Designing a minibinder against a PepSY domain-containing protein

The surface our binder covers is made mostly of beta strands. It offers backbone groups for hydrogen bonding and a spread of nonpolar side chains, with some polar ones among them. It belongs to our target, a PepSY domain-containing protein from Paracoccaceae.

The target sequence: MTRLLTSLTTFLTIITASAVHAEPNCGPRAAVIAHLADNFGESRQSIGMGQEGRVVEVFASPETGTWTITVTLPNGTTCLVAAGSAFELLAEAPTPGGTES

The starting minibinder, 86 residues long: SLKEILKIIAKYLKDNGIDMSNVQLSAGLYEDEDGKQYILFIFVQKDENGNMGKADFYEVPYDGKPLTYEEILKIADEIYKIIKSN

A model of the two together, with the target as the first chain:
């Protein structure tokens, strides 16, 4: 019981810090997508529903292995929530070149 | 490699009855503000119509050492529990 209250208080303290005002990477979805494509060569690899009606999208560059996760809020604002390297996707891989003999 | 880890996780999920045609597995490395590294596992389930479904995450600390097979199976079981709770 006490730990829930402590965690809630800590979360509120973080929210009230000045860092909340300086939103790192949020904007209209189309602008965010263009930014990822133009600056990092990242394209969408997956899309799903997160909590509270949020849309989670995973972008990655097959060429570099860099990746970015975005969350789009119900109001349409898209924020970058995580990014990194060494992306791997376990999915049906297309045949390179498309030639079979 | 992360791809081989994903293959082991996928087999575990399939062997435990998950319809893997409805689950997309991916993973990546990231580094927090303190320089600590993590493996982030991302799995997306399709909804009952085959459309966009639920996205979930599972994060493990990464210290540069290869994961053992036993550690990979523990991760797979945690992912299984999350999938079943949906």
């Amino acid at each position: 019981m006490t730990r829930l209250l402590t965690s809630l208080t800590t979360f509120l303290t973080i929210i009230t810090a000045s860092a909340v005002h300086a939103e790192p990477n949020c904007g209209p979805r189309a602008a965010v997508i263009a930014h990822l494509a133009d600056n990092f060569g990242e394209s969408r690899q997956s899309i799903g529903m997160g909590q509270e009606g949020r849309v989670v999208e995973v972008f990655a560059s097959p060429e570099t292995g860099t990746w970015t996760i975005t969350v789009t809020l119900p109001n349409g604002t898209t924020c970058l929530v995580a990014a990194g390297s060494a992306f791997e996707l376990l999915a049906e891989a297309p045949t390179p070149g498309g030639t079979e003999s | 490699s992360l791809k081989e880890i994903l293959k082991i996780i996928a087999k575990y999920l399939k062997d435990n009855g998950i319809d893997m045609s409805n689950v997309q597995l991916s993973a990546g490395l990231y580094e927090d503000e303190d320089g600590k590294q993590y493996i982030l596992f991302i799995f997306v389930q399709k909804d009952e119509n085959g459309n966009m479904g639920k996205a979930d995450f599972y994060e493990v600390p990464y210290d540069g050492k290869p994961l053992t097979y036993e550690e990979i199976l523990k991760i797979a079981d945690e992912i299984y529990k999350i999938i079943k709770s949906n």

The binder's first strand pairs with the target's backbone at S85, E88 and L90, and its first helix lies over target A86, E88 and L90. Its second and third strands cover target V56, V58, W67 and I69, and the third also pairs with target M49.

Each variant makes its replacements in the current lead, the best binder so far. All structures and binding effects here are computed, and would take experiments to confirm.

How would K3L, L6F and L40M change the binder's engagement with the target? They are predicted to weaken it greatly, leaving no reliable bound arrangement. In the starting helix, K3 and L6 rest on target E88, with L6 also on L90, while L40 in the second strand meets target W67. Removing a positive charge beside a glutamate could hurt, as could crowding in a ring, but we cannot separate the effects.

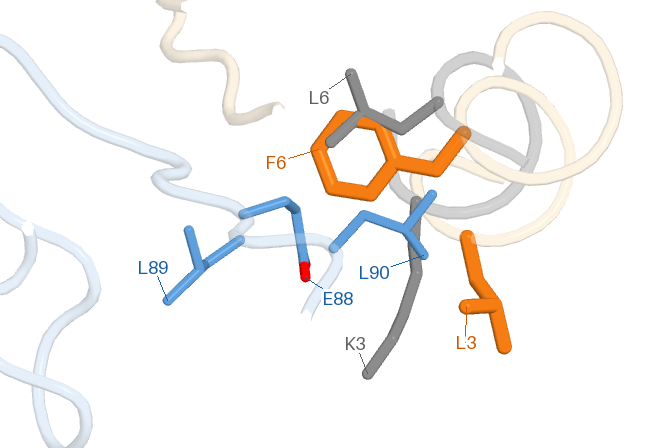
L6F and K3L, laid onto the earlier design's pose, with old side chains gray, new ones orange and target E88, L89 and L90 blue. Throughout, dashed lines are the polar contacts of just the one model drawn; a bond that most other predictions lack is treated as absent in the text.

Suppose we can afford only variants that improve binding. Does one with V44M, M52P and D56S qualify? It does; predicted binding goes up. In the second strand, V44 only grazes target S46, I47 and G48, whereas the longer methionine settles against S46 and I47, a plausible source of the gain. Proline at loop position 52 keeps target I47, gives up G48 and M49, and may stiffen the loop. Position 56 has no lasting contact either way. This becomes the current lead.

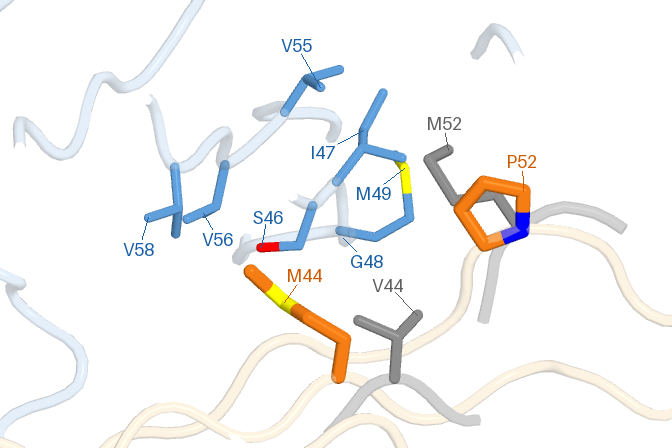
M52P and V44M beside target S46, I47, G48, M49, V56 and V58.

Where should G28W, L29I and E33T rank against the current lead? Far below it in predicted binding, with no dependable placement on the target. Binder G28 sits in the first strand, brushing target W67, S85, A86 and F87, and its neighbor L29 makes backbone hydrogen bonds to target W67 and S85. A tryptophan in place of glycine could push these backbones apart. Binder E33 lies in a loop without steady contact.

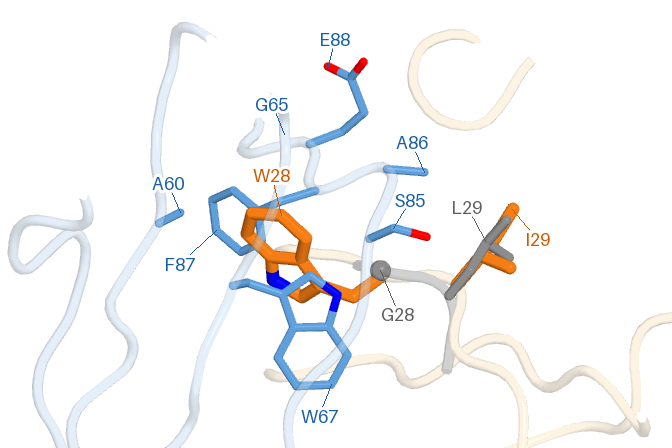
G28W and L29I on the earlier design's pose, near target W67, S85, A86 and F87.

Do L6A, K7R and I42L favor binding or disfavor it? The prediction disfavors it. Alanine at helix position 6 still reaches target L90 but loses E88. In the second strand, I42 fits against target V58 and I69, while the differently branched leucine only skims V58. Position 7 stays at the fringe of target L90, so thinner packing at 6 or 42 is the likelier cause.

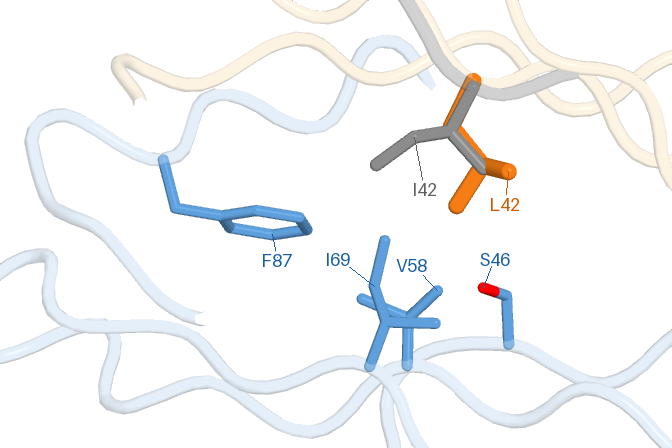
I42L among target S46, V58, I69 and F87.

What would M20P, G28V and E33D do to engagement? They are expected to weaken it severely, and no credible complex emerges. Of the binder's loop residues, M20 just reaches target E92 and E33 has no stable contact. Position 28 again gains a side chain close to target W67 and F87, which suggests that even valine is too large there, although the proline could also distort its loop.

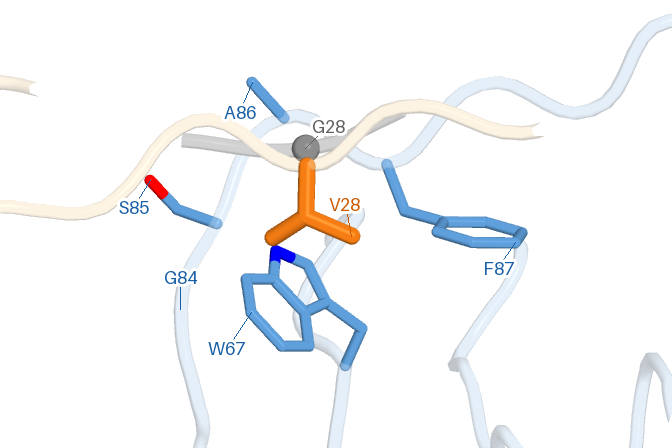
G28V on the earlier design's pose, with target W67, G84, S85, A86 and F87.

Would K7R, N22K and E59R earn a place in a budget reserved for better binders? Yes; computed binding rises. The contacts do not explain why: helix position 7 still only brushes target L90, and neither loop position 22 nor third-strand position 59 holds a steady contact. The binder does become more positive, which might suit a target with several acidic residues. All three replacements carry forward.

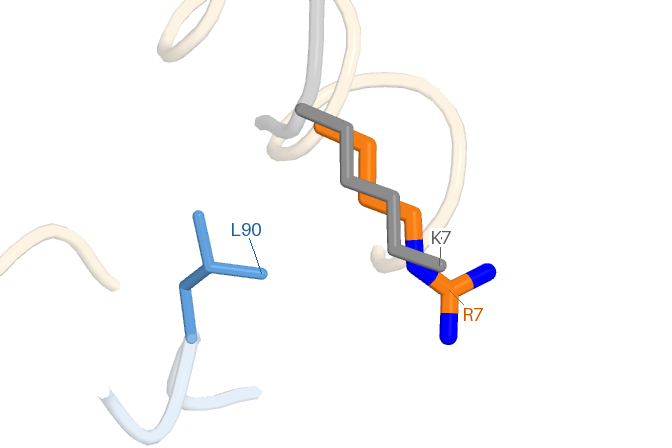
K7R next to target L90.

How should E4K with Y30L rank against the current lead? Above it, by prediction. At first-strand position 30, leucine lies against target W67 as tyrosine does, so that contact needs no aromatic partner. Helix position 4 stays off the target, but neighboring K3 gains a salt bridge with target E88. Perhaps removing a nearby negative charge frees that lysine, though either replacement could be responsible. This variant becomes the current lead.

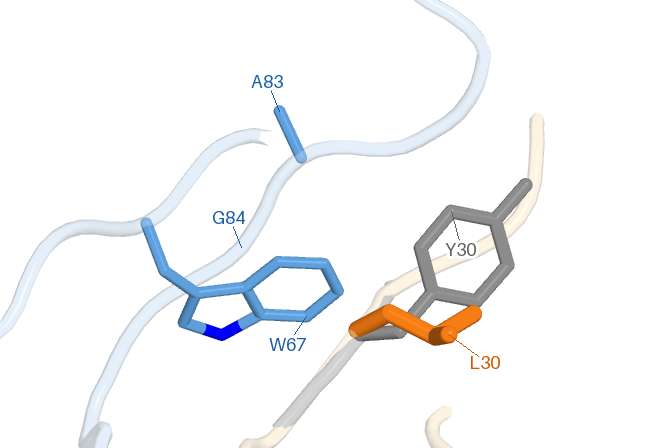
Y30L, with the old binder laid onto the new pose, beside target W67, A83 and G84.

Is binding favored or disfavored by L6Y and M44N? Disfavored, as modelled. Tyrosine at position 6 keeps target L90 but trades E88 for A91. The short, polar asparagine at 44 loses target S46 and hardly reaches I47. The binder shifts, its L2 leaves target A86, and its K3 loses both packing and salt bridge with target E88. The bulkier ring may be displacing the helix.

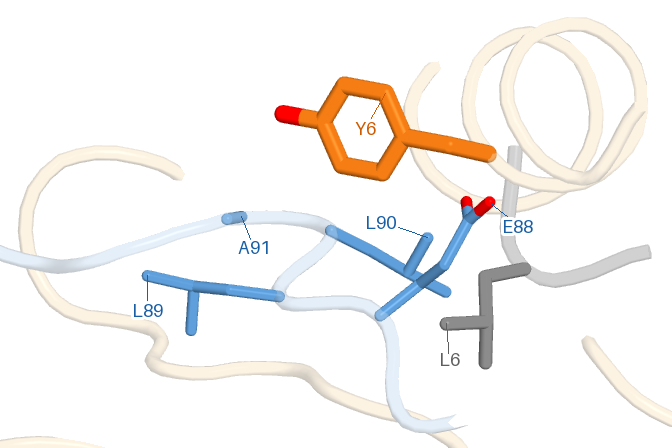
L6Y with target E88, L89, L90 and A91.

How would engagement respond to L6E, S26V and R59Q? It is predicted to fall sharply, with no trustworthy binding position. L6E puts a negative charge beside target E88 and nonpolar L90, a poor match for both. S26V adds a branched side chain where the first strand's small serine fits against target F87 and L89. R59Q removes a positive residue that, in the current lead, just grazes target L4. Any of these could contribute.

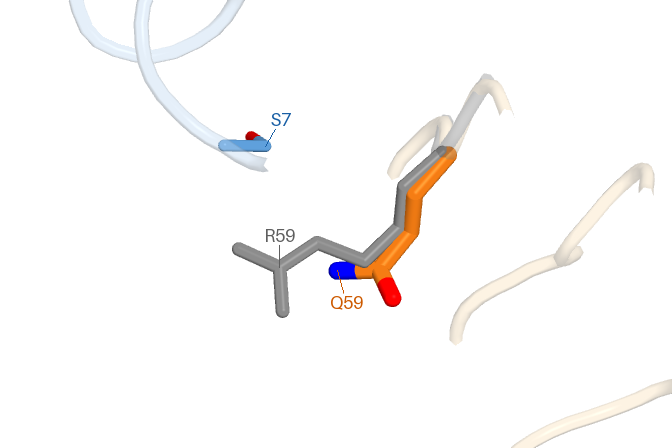
R59Q on the earlier design's pose, near target S7.

If we pay only for improved binding, do A10F and L25W make the cut? No; predicted binding drops steeply, and the binder cannot be placed reliably. Binder L25 holds target L90 through both backbone hydrogen bonding and packing, and A10 in the helix lightly touches the same leucine. Two large rings probably overfill this space between helix, strand and target.

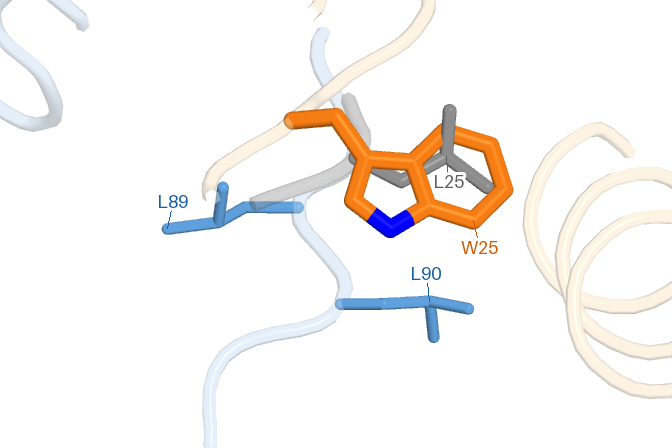
L25W on the earlier design's pose, beside target L89 and L90.

Where do L30E, M44L and S85A stand relative to the current lead? Below it in computed binding. Glutamate at 30 still meets target W67, but brings a charge against a largely nonpolar ring. Leucine at 44 keeps target I47 and loses S46, suggesting that methionine's reach is useful. The binder also shifts. Its own residue 85, in the second helix, has no lasting target contact before or after.

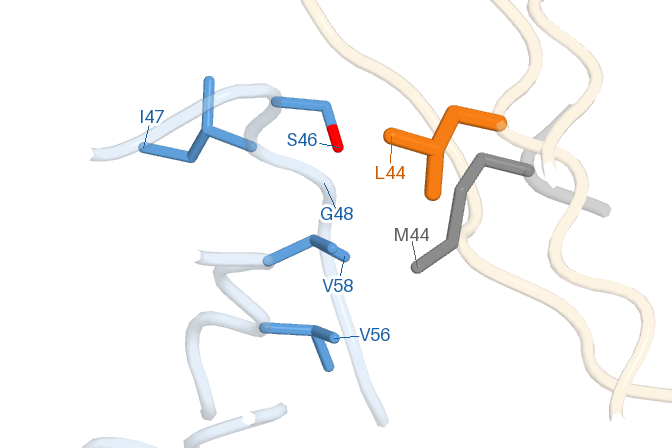
M44L among target S46, I47, G48, V56 and V58.

Do L2F, I42Q and P52D help binding or hinder it? Neither, it seems; the prediction is about level. Phenylalanine at 2 keeps target E88 but loses A86. Glutamine at 42 only skims target V58, W67, I69 and F87, and aspartate at 52 only skims I47 and M49. Binder K3 loses its salt bridge, and binder L29 its packing on target A86. These losses leave the level outcome unexplained, and warn us against calling I42 or P52 essential. The current lead stays.

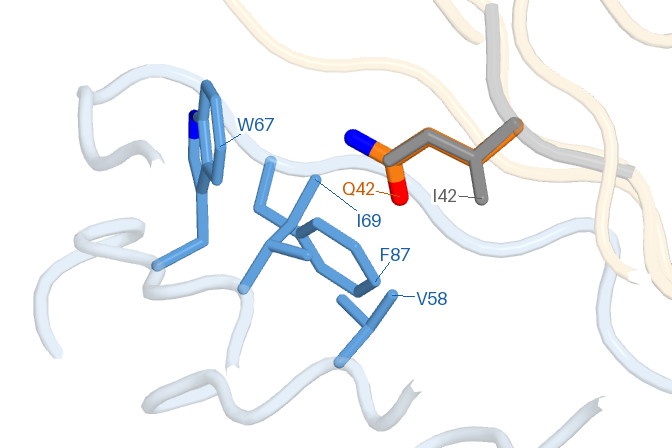
I42Q, with the old binder laid onto the new pose, among target V58, W67, I69 and F87.

How would S26F, L29A and G53R alter engagement? They weaken it greatly in the prediction. Phenylalanine at 26 adds target S46 to F87 and L89, while alanine at 29 keeps its backbone bonds but loses target A86. Arginine at 53 loses glycine's backbone pairing with target M49. Elsewhere, binder Q24 trades target L89 for a hydrogen bond to S46, and binder M44 takes over target V58 from I42. The new contacts apparently cannot repay the lost pairing and packing.

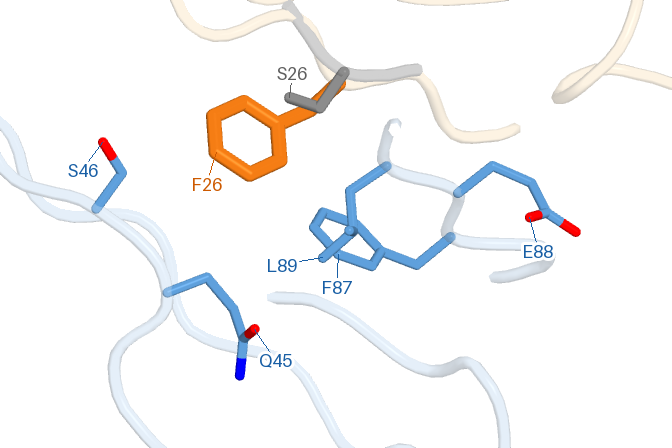
S26F beside target Q45, S46, F87, E88 and L89.

With funds only for stronger binders, should we order L6Y, A27M and L29V? No; expected binding goes far down. The first strand keeps its backbone bonds at 27 and 29, and methionine even adds packing on target L90. But tyrosine at 6 leaves target E88 for a spot along L90, A91 and E92. The binder shifts, and its L2 and K3 lose target A86 and E88 respectively. Both L6Y variants show these losses, which casts suspicion on the tyrosine.

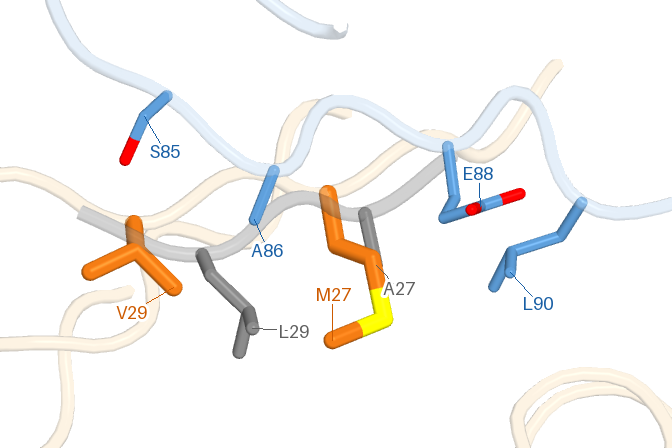
L29V and A27M with target S85, A86, E88 and L90.

How does a variant with K3N and L6V rank against the current lead? Far below it, by computation. Asparagine cannot form lysine's salt bridge with target E88, and valine has less reach than the leucine that spans target E88 and L90. Neither new residue keeps a steady contact and the binder moves, suggesting that this face of the helix helps position it.

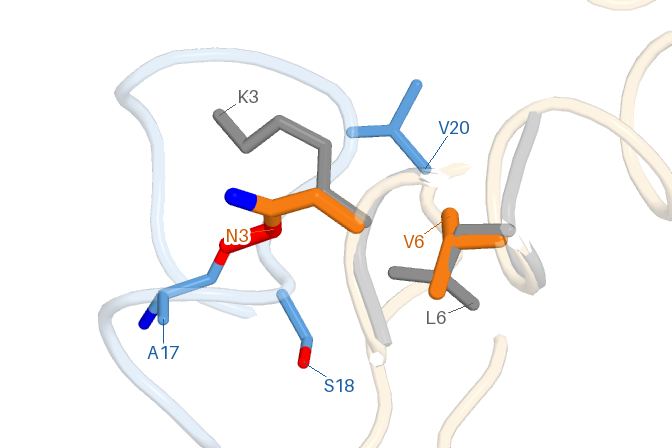
K3N and L6V, with the old binder laid onto the new pose, shown with target A17, S18 and V20.

Do L6V and A55V work for binding or against it? Against it, the prediction says. In the third strand, valine preserves alanine's packing on target G48 and V56 and its backbone pairing with M49. Valine at 6 keeps only target L90, and binder K3 loses its salt bridge. Binder Q24 swaps target L89 for a hydrogen bond to S46, and binder I42 leaves target V58. A looser helix is one plausible cause, and extra bulk at 55 another.

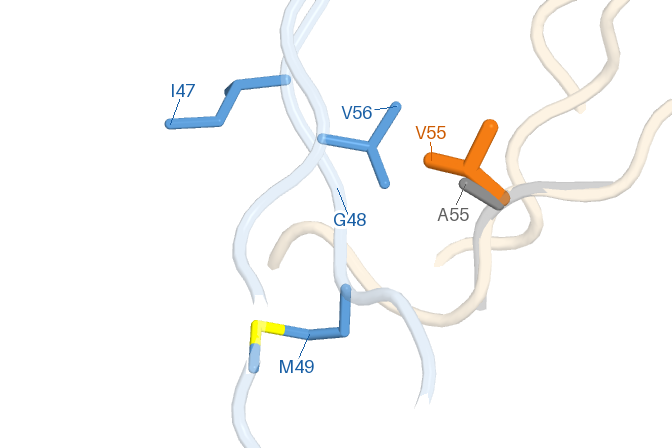
A55V beside target I47, G48, M49 and V56.

What happens to engagement with L2A, Q24L and R59I? It is predicted to weaken drastically, with no convincing complex. In the current lead, L2 covers target A86 and E88, Q24 rests on target L89, and R59 brushes target L4. Alanine would offer less packing, while the other replacements turn polar strand positions greasy. Without a reliable structure, we cannot say which matters most.

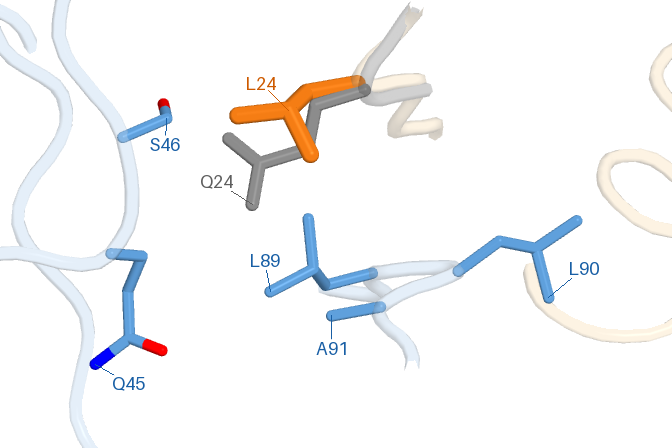
Q24L on the earlier design's pose, near target Q45, S46, L89, L90 and A91.

If only a gain in binding justifies the expense, do P52N, Y58F and N86Q qualify? They do not; modelled binding goes down. Proline at 52 sits against target I47, whereas asparagine only grazes I47 and M49. Binder positions 58 and 86 have no steady contact either way. Lost proline packing may contribute, but the P52D variant loses it too and stays level, so the contacts are an incomplete explanation.

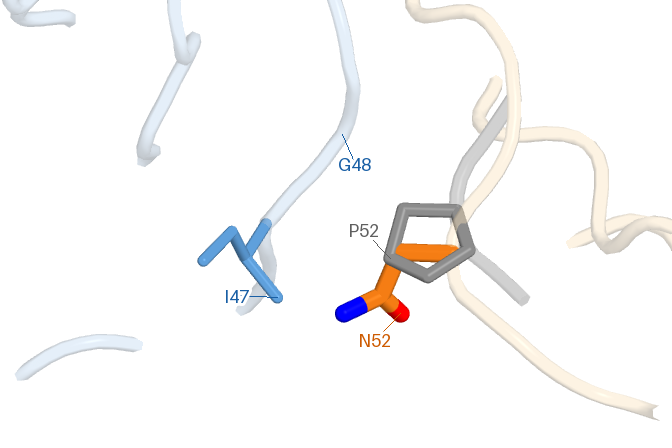
P52N next to target I47 and G48.

The best design overall is the lead reached with E4K and Y30L, which also carries V44M, M52P, D56S, K7R, N22K and E59R. Its predicted binding is far better than the starting design's, and its interface is modelled with confidence.

Its sequence: SLKKILRIIAKYLKDNGIDMSKVQLSAGLLEDEDGKQYILFIFMQKDENGNPGKASFYRVPYDGKPLTYEEILKIADEIYKIIKSN

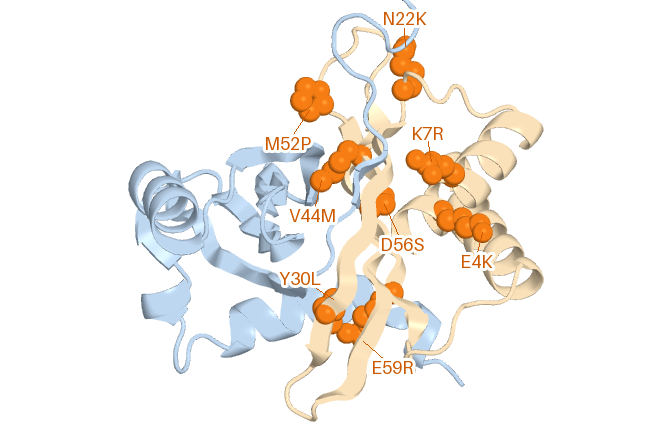
The whole final complex, with the target pale blue, the binder pale orange and the side chains that differ from the start as orange spheres.

So what does this target want from a binder? The predictions favor backbone pairing on both sides of the site: binder L25, A27 and L29 with target L90, E88 and S85, and binder G53 and A55 with target M49. Along the first strand, they favor glycine at 28, a small serine at 26 and leucines at 25 and 29. On the helix, they favor leucine at 2, lysine at 3 facing target E88, and especially leucine at 6, spanning target E88 and L90. Every variant that replaces L6 fares worse, though none replaces it alone.

Across the sheet, the favored design sets leucines 30 and 40 against target W67, a long, flexible methionine at 44 against target S46 and I47, and F57 against target V56 and I69. Binder I42 and P52 add packing but appear more negotiable, and extra positive charge outside the main contacts accompanies predicted gains. Since the replacements come in groups, these preferences remain inferences. The predictions advise against crowding the first strand with bulky side chains, putting acidic residues at 6 or 30, and giving up backbone pairing or the helix's hold on target E88 in exchange for new contacts elsewhere.